Q: The target is a YlbF family regulator from Phycisphaerae: MPVDTQQILSEAEKLGQLVATHPAVARFKDAQKAVAGDPEAGRLLQEFDRTLDALGRQEQAGMPVTDAQRMQLESLQTRISSHLKIKALNLAQVEFVDILRKVTQTIQAQVQGTGGGAAQPAPAPASKILM

The starting minibinder is: MSPELERAARIFFERYREGAREMRELHRELGEGNRFLFSLFAEAMKQYEADPSDPLGPLFAQAVLRRLRRMR

Co-folded model of the target and the binder:
Amino acid sequence: MPVDTQQILSEAEKLGQLVATHPAVARFKDAQKAVAGDPEAGRLLQEFDRTLDALGRQEQAGMPVTDAQRMQLESLQTRISSHLKIKALNLAQVEFVDILRKVTQTIQAQVQGTGGGAAQPAPAPASKILM
Amino acid sequence: MSPELERAARIFFERYREGAREMRELHRELGEGNRFLFSLFAEAMKQYEADPSDPLGPLFAQAVLRRLRRMR
Repeated sequence: MPVDTQQILSEAEKLGQLVATHPAVARFKDAQKAVAGDPEAGRLLQEFDRTLDALGRQEQAGMPVTDAQRMQLESLQTRISSHLKIKALNLAQVEFVDILRKVTQTIQAQVQGTGGGAAQPAPAPASKILM
Repeated sequence: MSPELERAARIFFERYREGAREMRELHRELGEGNRFLFSLFAEAMKQYEADPSDPLGPLFAQAVLRRLRRMR
């Protein structure tokens, strides 16, 4: 008997609930919470975003990004990269995204029978800090 | 689009949902006036490709992509 779309979505919901129990998902959620509760992490990430906006507008106006501005951005990137909670969030995000990619690839392999075609990008998890 | 940017977009979108098509469209529309932002995206993902165990590149790449999307 052929399956309809609603049955497929029902199974996908069950799969999503199972994925939500994976330890990497818990680590990702905990890391998001830790960064959200850390004012220094928030200030660093906001400063990075504002700096990108300012430099982007400068370049669109025909003014090249200067070497001094590049160094200032690199210094900010270093501060962000050395922040332990931000580091933990990005590591957990990579693990979570990798799980979603593997799930997607597994589904695609079943549809194709033997796995073939190029892997499609996994759905990006919502990152409240980066989105 | 430069080969370096094309590779960076492919790696990023294999991991983070949307295909490289969006990056090609963004670059076509915004590339001439925003070379710094596109180079930053490419460099961030090059660093990630070289050492996936330290994944700060995607954080910076995502910030650049968010900025480019707002500019459309």

A: All structures and binding outcomes here are computed predictions, not measurements.

Q: The first candidate combines binder substitutions F36E and R66F. F36 nestles among target L55, V65, R70 and L73, while R66 lies against target L130 and M131. A help, a hindrance, or neither?

A: A major hindrance to predicted binding, with no reliable placement of the binder. A charge in a largely hydrophobic site may be to blame, but the substitutions' effects cannot be separated. The starting sequence remains the working design.

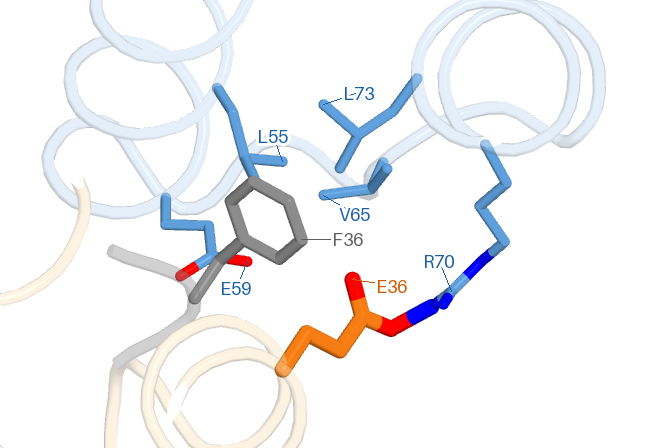
F36E is shown near target L55, V65, R70 and L73, with the old side chain gray, the new one orange and target residues blue. Throughout, dashed lines are the polar contacts of just the one model drawn; a bond that most other predictions lack is treated as absent in the text.

Q: Characterise the effect of F36L alone, at that same site.

A: Unfavourable: predicted binding suffers. Leucine keeps target L55 and V65, and the backbone hydrogen bond to target E59, but loses target R70 and L73. It seems to take the larger ring to span this patch.

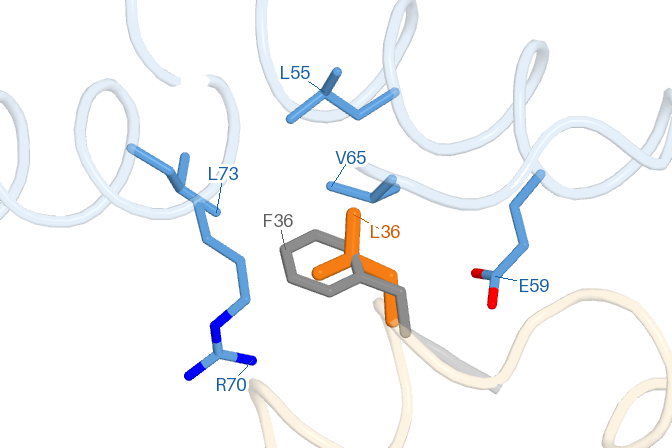
F36L is shown with target L55, E59, V65, R70 and L73.

Q: Binder F60 rests against target F48, Q77 and I80. Claim: F60N and the working design bind about equally. True or false?

A: False; the candidate is predicted to bind far worse, and its position is uncertain. Small, polar asparagine probably cannot replace the ring's hydrophobic packing.

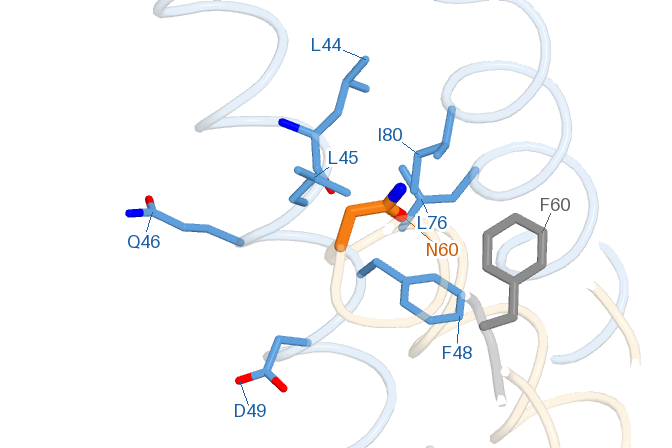
F60N is overlaid on the earlier pose, near target L45, F48, L76 and I80.

Q: Binder N34, in a loop, touches target Q60. Does N34Q bind less or more avidly?

A: Much less avidly, by prediction. No dependable pose emerges to explain why, though with the amide conserved, the extra length may be the problem.

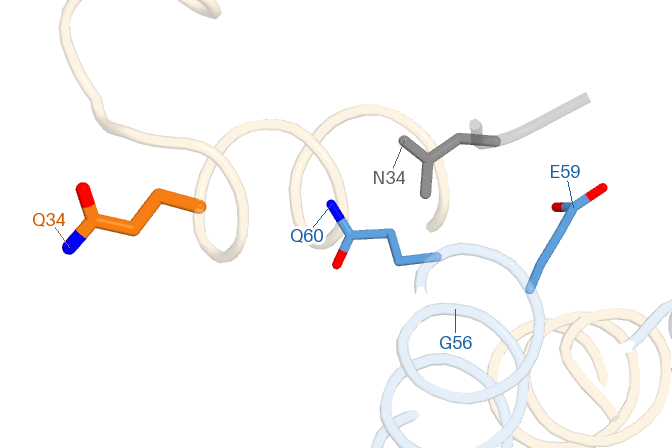
N34Q is overlaid on the earlier pose beside target G56, E59 and Q60.

Q: F60Y adds a hydroxyl to the ring facing target F48, Q77 and I80. Does the binder then hold more or less avidly?

A: Less avidly, the prediction suggests. Tyrosine keeps target F48, reaches L52 and hydrogen-bonds to Q77, but leaves I80. The binder shifts, and its F36 loses target R70 and L73. Accommodating the hydroxyl apparently costs packing elsewhere.

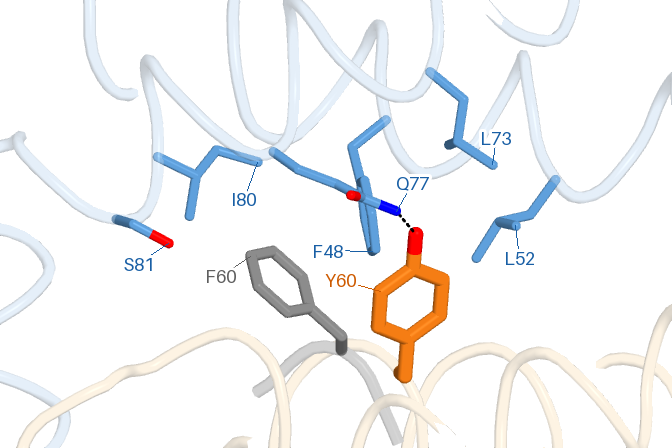
F60Y is shown among target F48, L52, Q77 and I80.

Q: Binder R17 grazes the target's P121 to A124 stretch, and L40 meets target L73. What is the verdict on R17P with L40I?

A: A predicted help, and this becomes the working design. P17 has no lasting target contact, and I40 still meets target L73. Binder L37 now reaches target G56, and binder V64 target L52. The helices may seat better, though neither substitution can take sole credit.

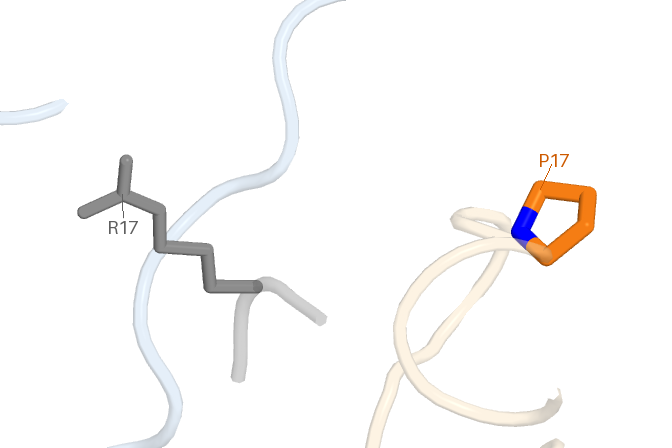
R17P is shown with the old binder overlaid on the new pose and no target residue near enough to draw.

Q: Binder E43 has no consistent partner on the target. How would you characterise E43D?

A: Neutral: predicted binding is essentially unaltered, so E43 stays. Aspartate finds no partner either, which may explain it, although binder L56 picks up target N90.

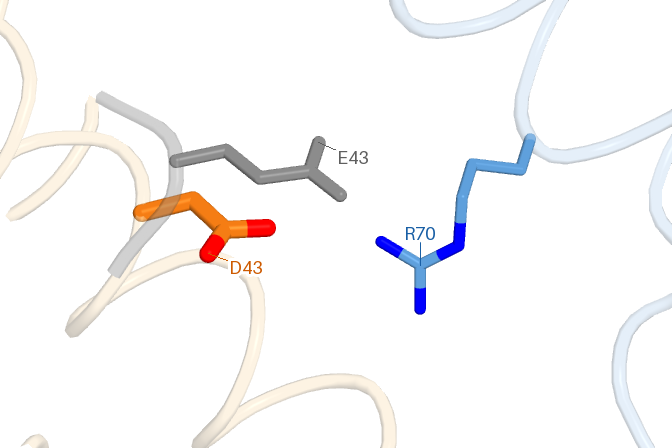
E43D is shown near target R70.

Q: F36N with L56A alters the ring at the target's L55 patch and a leucine touching target S81 and K87. True or false: binding stays about equal?

A: False; computed binding is worse. N36 hydrogen-bonds to target E59 and keeps V65, but gives up L55, R70 and L73. A56 only brushes target S81. Lost packing at either position could be responsible.

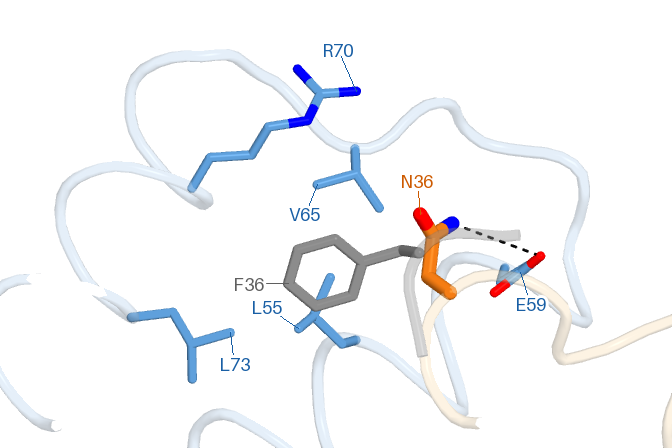
F36N is shown with target L55, E59, V65, R70 and L73.

Q: Binder F60 covers target F48, Q77 and I80, while R67 forms a salt bridge with target D53, close to the positive R57. Is F60L with R67F less or more avid?

A: Far less avid, as modelled. L60 retains only target F48, and F67 lies against target D53, G56 and R57. Binder F36 also loses target L55, and I40 loses target L73. Shrinking F60 is a plausible cause, but it is not isolated here.

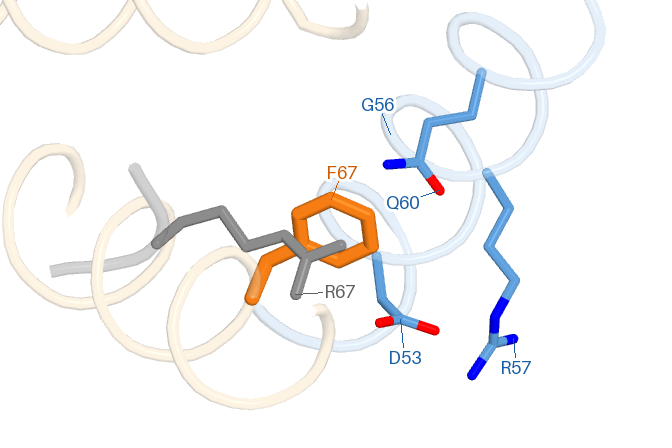
R67F is shown with target D53, G56, R57 and Q60.

Q: Binder Q62 only skims target L130. After Q62I, is binding tighter or weaker?

A: Much weaker in the prediction, with no trustworthy pose. So faint an original contact does not explain the loss.

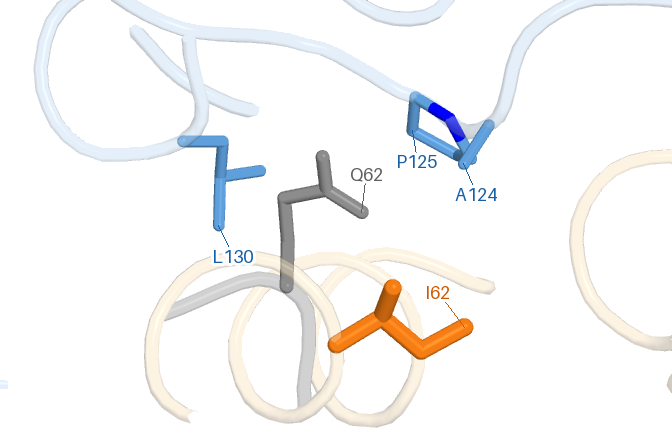
Q62I is overlaid on the earlier pose near target A124, P125 and L130.

Q: L56I moves the branch in the side chain touching target S81 and K87. Help, hindrance, or neither?

A: A help to computed binding, and it joins the working design. I56 keeps target S81 but not K87, while binder P55 gains contact with target V94. Isoleucine's shape may settle this end of the helix more snugly.

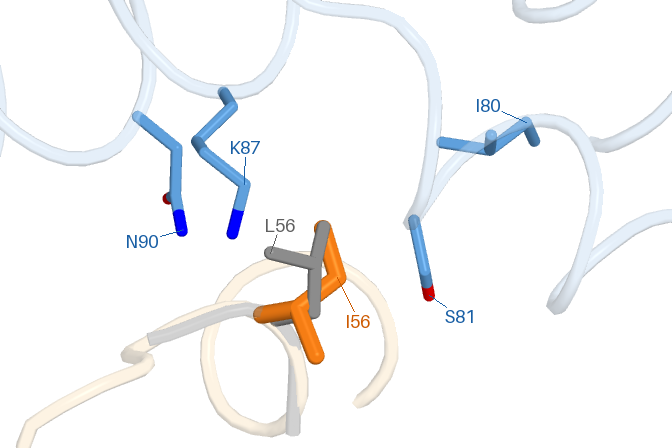
L56I is shown with target I80, S81, K87 and N90.

Q: In the working design, Y16 lies along target A122, P123 and A124, and R69 has no regular target contact. Characterise Y16Q with R69E.

A: Strongly unfavourable: predicted binding drops, and the binder cannot be placed with confidence. The lost ring, the reversed charge or both could be at fault.

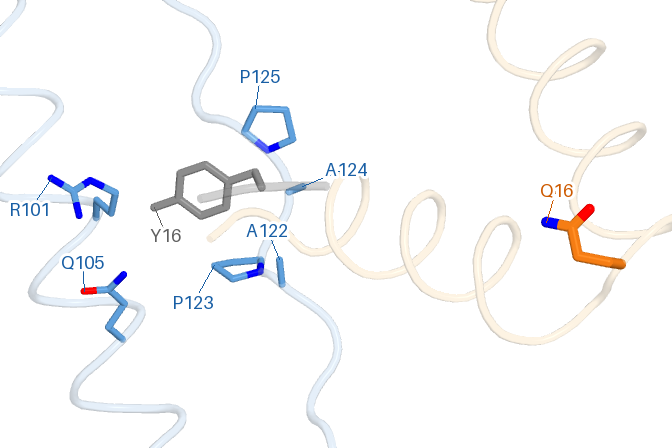
Y16Q is overlaid on the earlier pose near target R101, A122, P123 and A124.

Q: Binder E43 now pairs with target R70, near the negative E74, and binder R66 pairs with target D49. Claim: E43K with R66N binds about as well as the working design.

A: True, about equally by prediction, and neither is kept. K43 forms a salt bridge with target E74, while N66 has no steady partner. Either the original bridges matter little, or a gain offsets a loss.

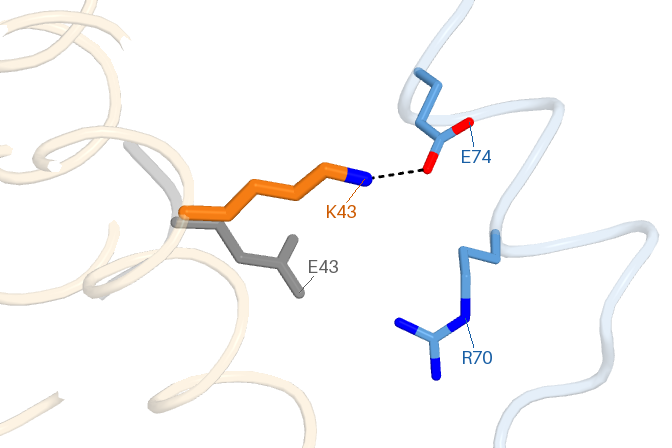
E43K is shown with target R70 and E74.

Q: Binder L59 touches target N90 and L130. Does L59F bind less or more avidly?

A: About equally avidly, as computed, so L59 stays. The ring keeps target N90 and trades L130 for L45, while binder R66 loses its bridge to target D49. These exchanges may cancel out.

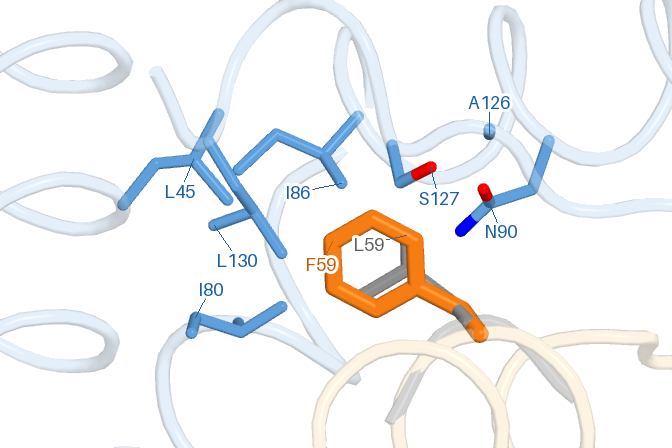
L59F is shown among target L45, I86, N90 and L130.

Q: R67A removes the arginine that bridges to target D53 beside target R57. Is the binder more or less avid afterwards?

A: More avid, the prediction suggests, and A67 is carried forward. Alanine just grazes target L52 and D53, while binder N34 gains hydrogen bonds to target Q60 and the G56 backbone. Relief from target R57's repulsion, along with those bonds, probably outweighs the lost salt bridge.

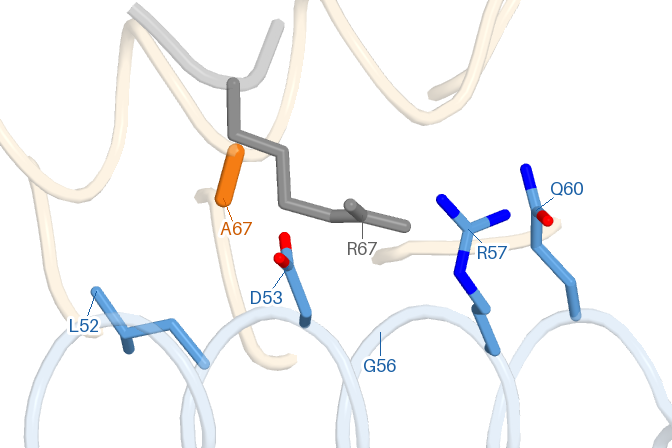
R67A is shown with target L52, D53, G56, R57 and Q60.

Q: Binder L30 lightly touches target Q60, and R66 bridges to target D49. Your verdict on L30E with R66Y?

A: A severe predicted hindrance, leaving no credible pose. Both candidates with an aromatic at binder position 66 fare badly, but each also introduces a glutamate elsewhere, so the cause stays open.

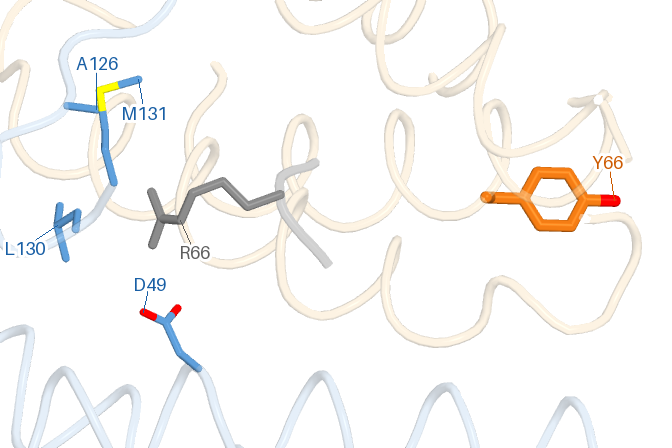
R66Y is overlaid on the earlier pose near target D49, L130 and M131.

Q: Neither F13 nor P58 of the binder keeps in contact with the target. Characterise F13E with P58L.

A: Favourable: predicted binding improves, and both enter the working design. E13 stays out of contact, but L58 leans on target V94. Binder R15 also reaches V94, Y16 meets target V97, and D54 bridges to target K87. The added hydrophobic contact is a likely contributor, though P58L is not assessed alone.

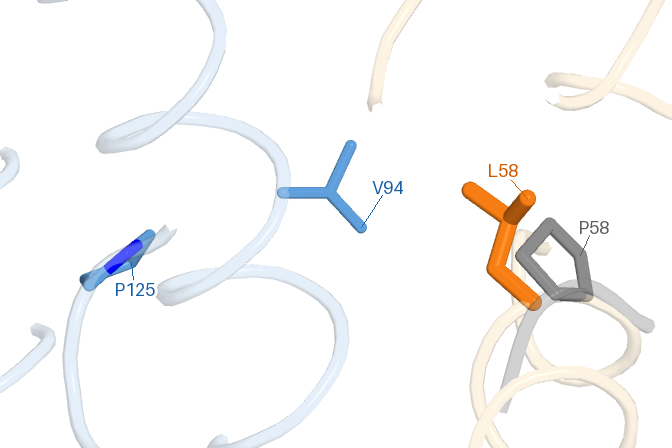
P58L is shown with target V94 and P125.

Q: Y16W enlarges the binder ring resting on target V97. True or false: it binds about as well as the working design?

A: True, according to the prediction, and Y16 stays. Tryptophan still rests on V97, so its extra bulk seems to add little. Binder N34 loses its hydrogen bonds to target G56 and Q60, which suggests they are not decisive alone.

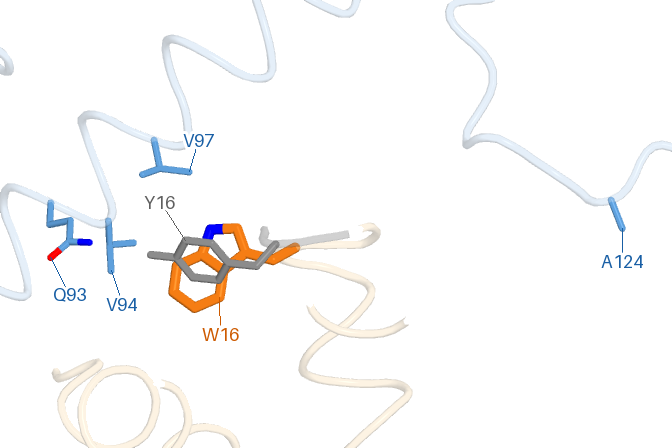
Y16W is shown with target Q93, V94, V97 and A124.

Q: Which design ranks best overall?

A: The one carrying F13E, R17P, L40I, L56I, P58L and R67A. It is predicted to bind far better than the start, with a confidently modelled interface: MSPELERAARIFEERYPEGAREMRELHRELGEGNRFLFSIFAEAMKQYEADPSDPIGLLFAQAVLRALRRMR

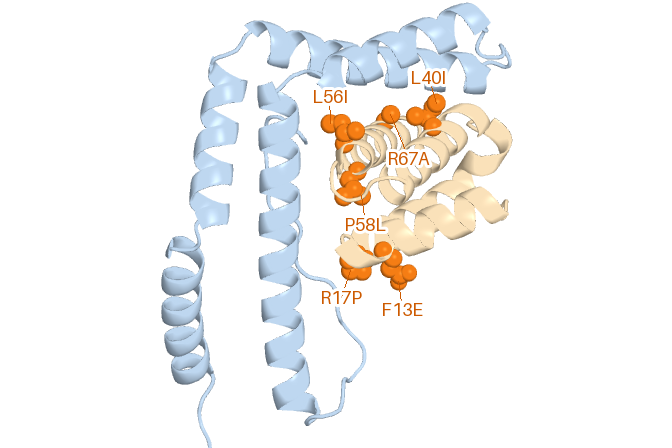
The whole complex is shown with the target pale blue, the binder pale orange and side chains that differ from the start as orange spheres.

Q: What does this target want from a binder?

A: The predictions favour phenylalanine at binder position 36, spanning target L55, V65, R70 and L73, and at 60, against target F48, Q77 and I80. Around them, they favour aliphatic packing: isoleucine at 56 on target S81 and, on evidence from paired substitutions only, I40 on target L73 and L58 on target V94. Alanine is preferred to arginine at binder position 67, near target R57. There is more latitude at 16, which accepts tyrosine or tryptophan, at 59, which accepts leucine or phenylalanine, and at 43.

The predictions also favour keeping binder N34 and Q62, where glutamine and isoleucine respectively cost a great deal, and they suggest caution with aromatics at 66. Above all, they disfavour smaller or more polar side chains at 36 and 60, even ones that add a hydrogen bond.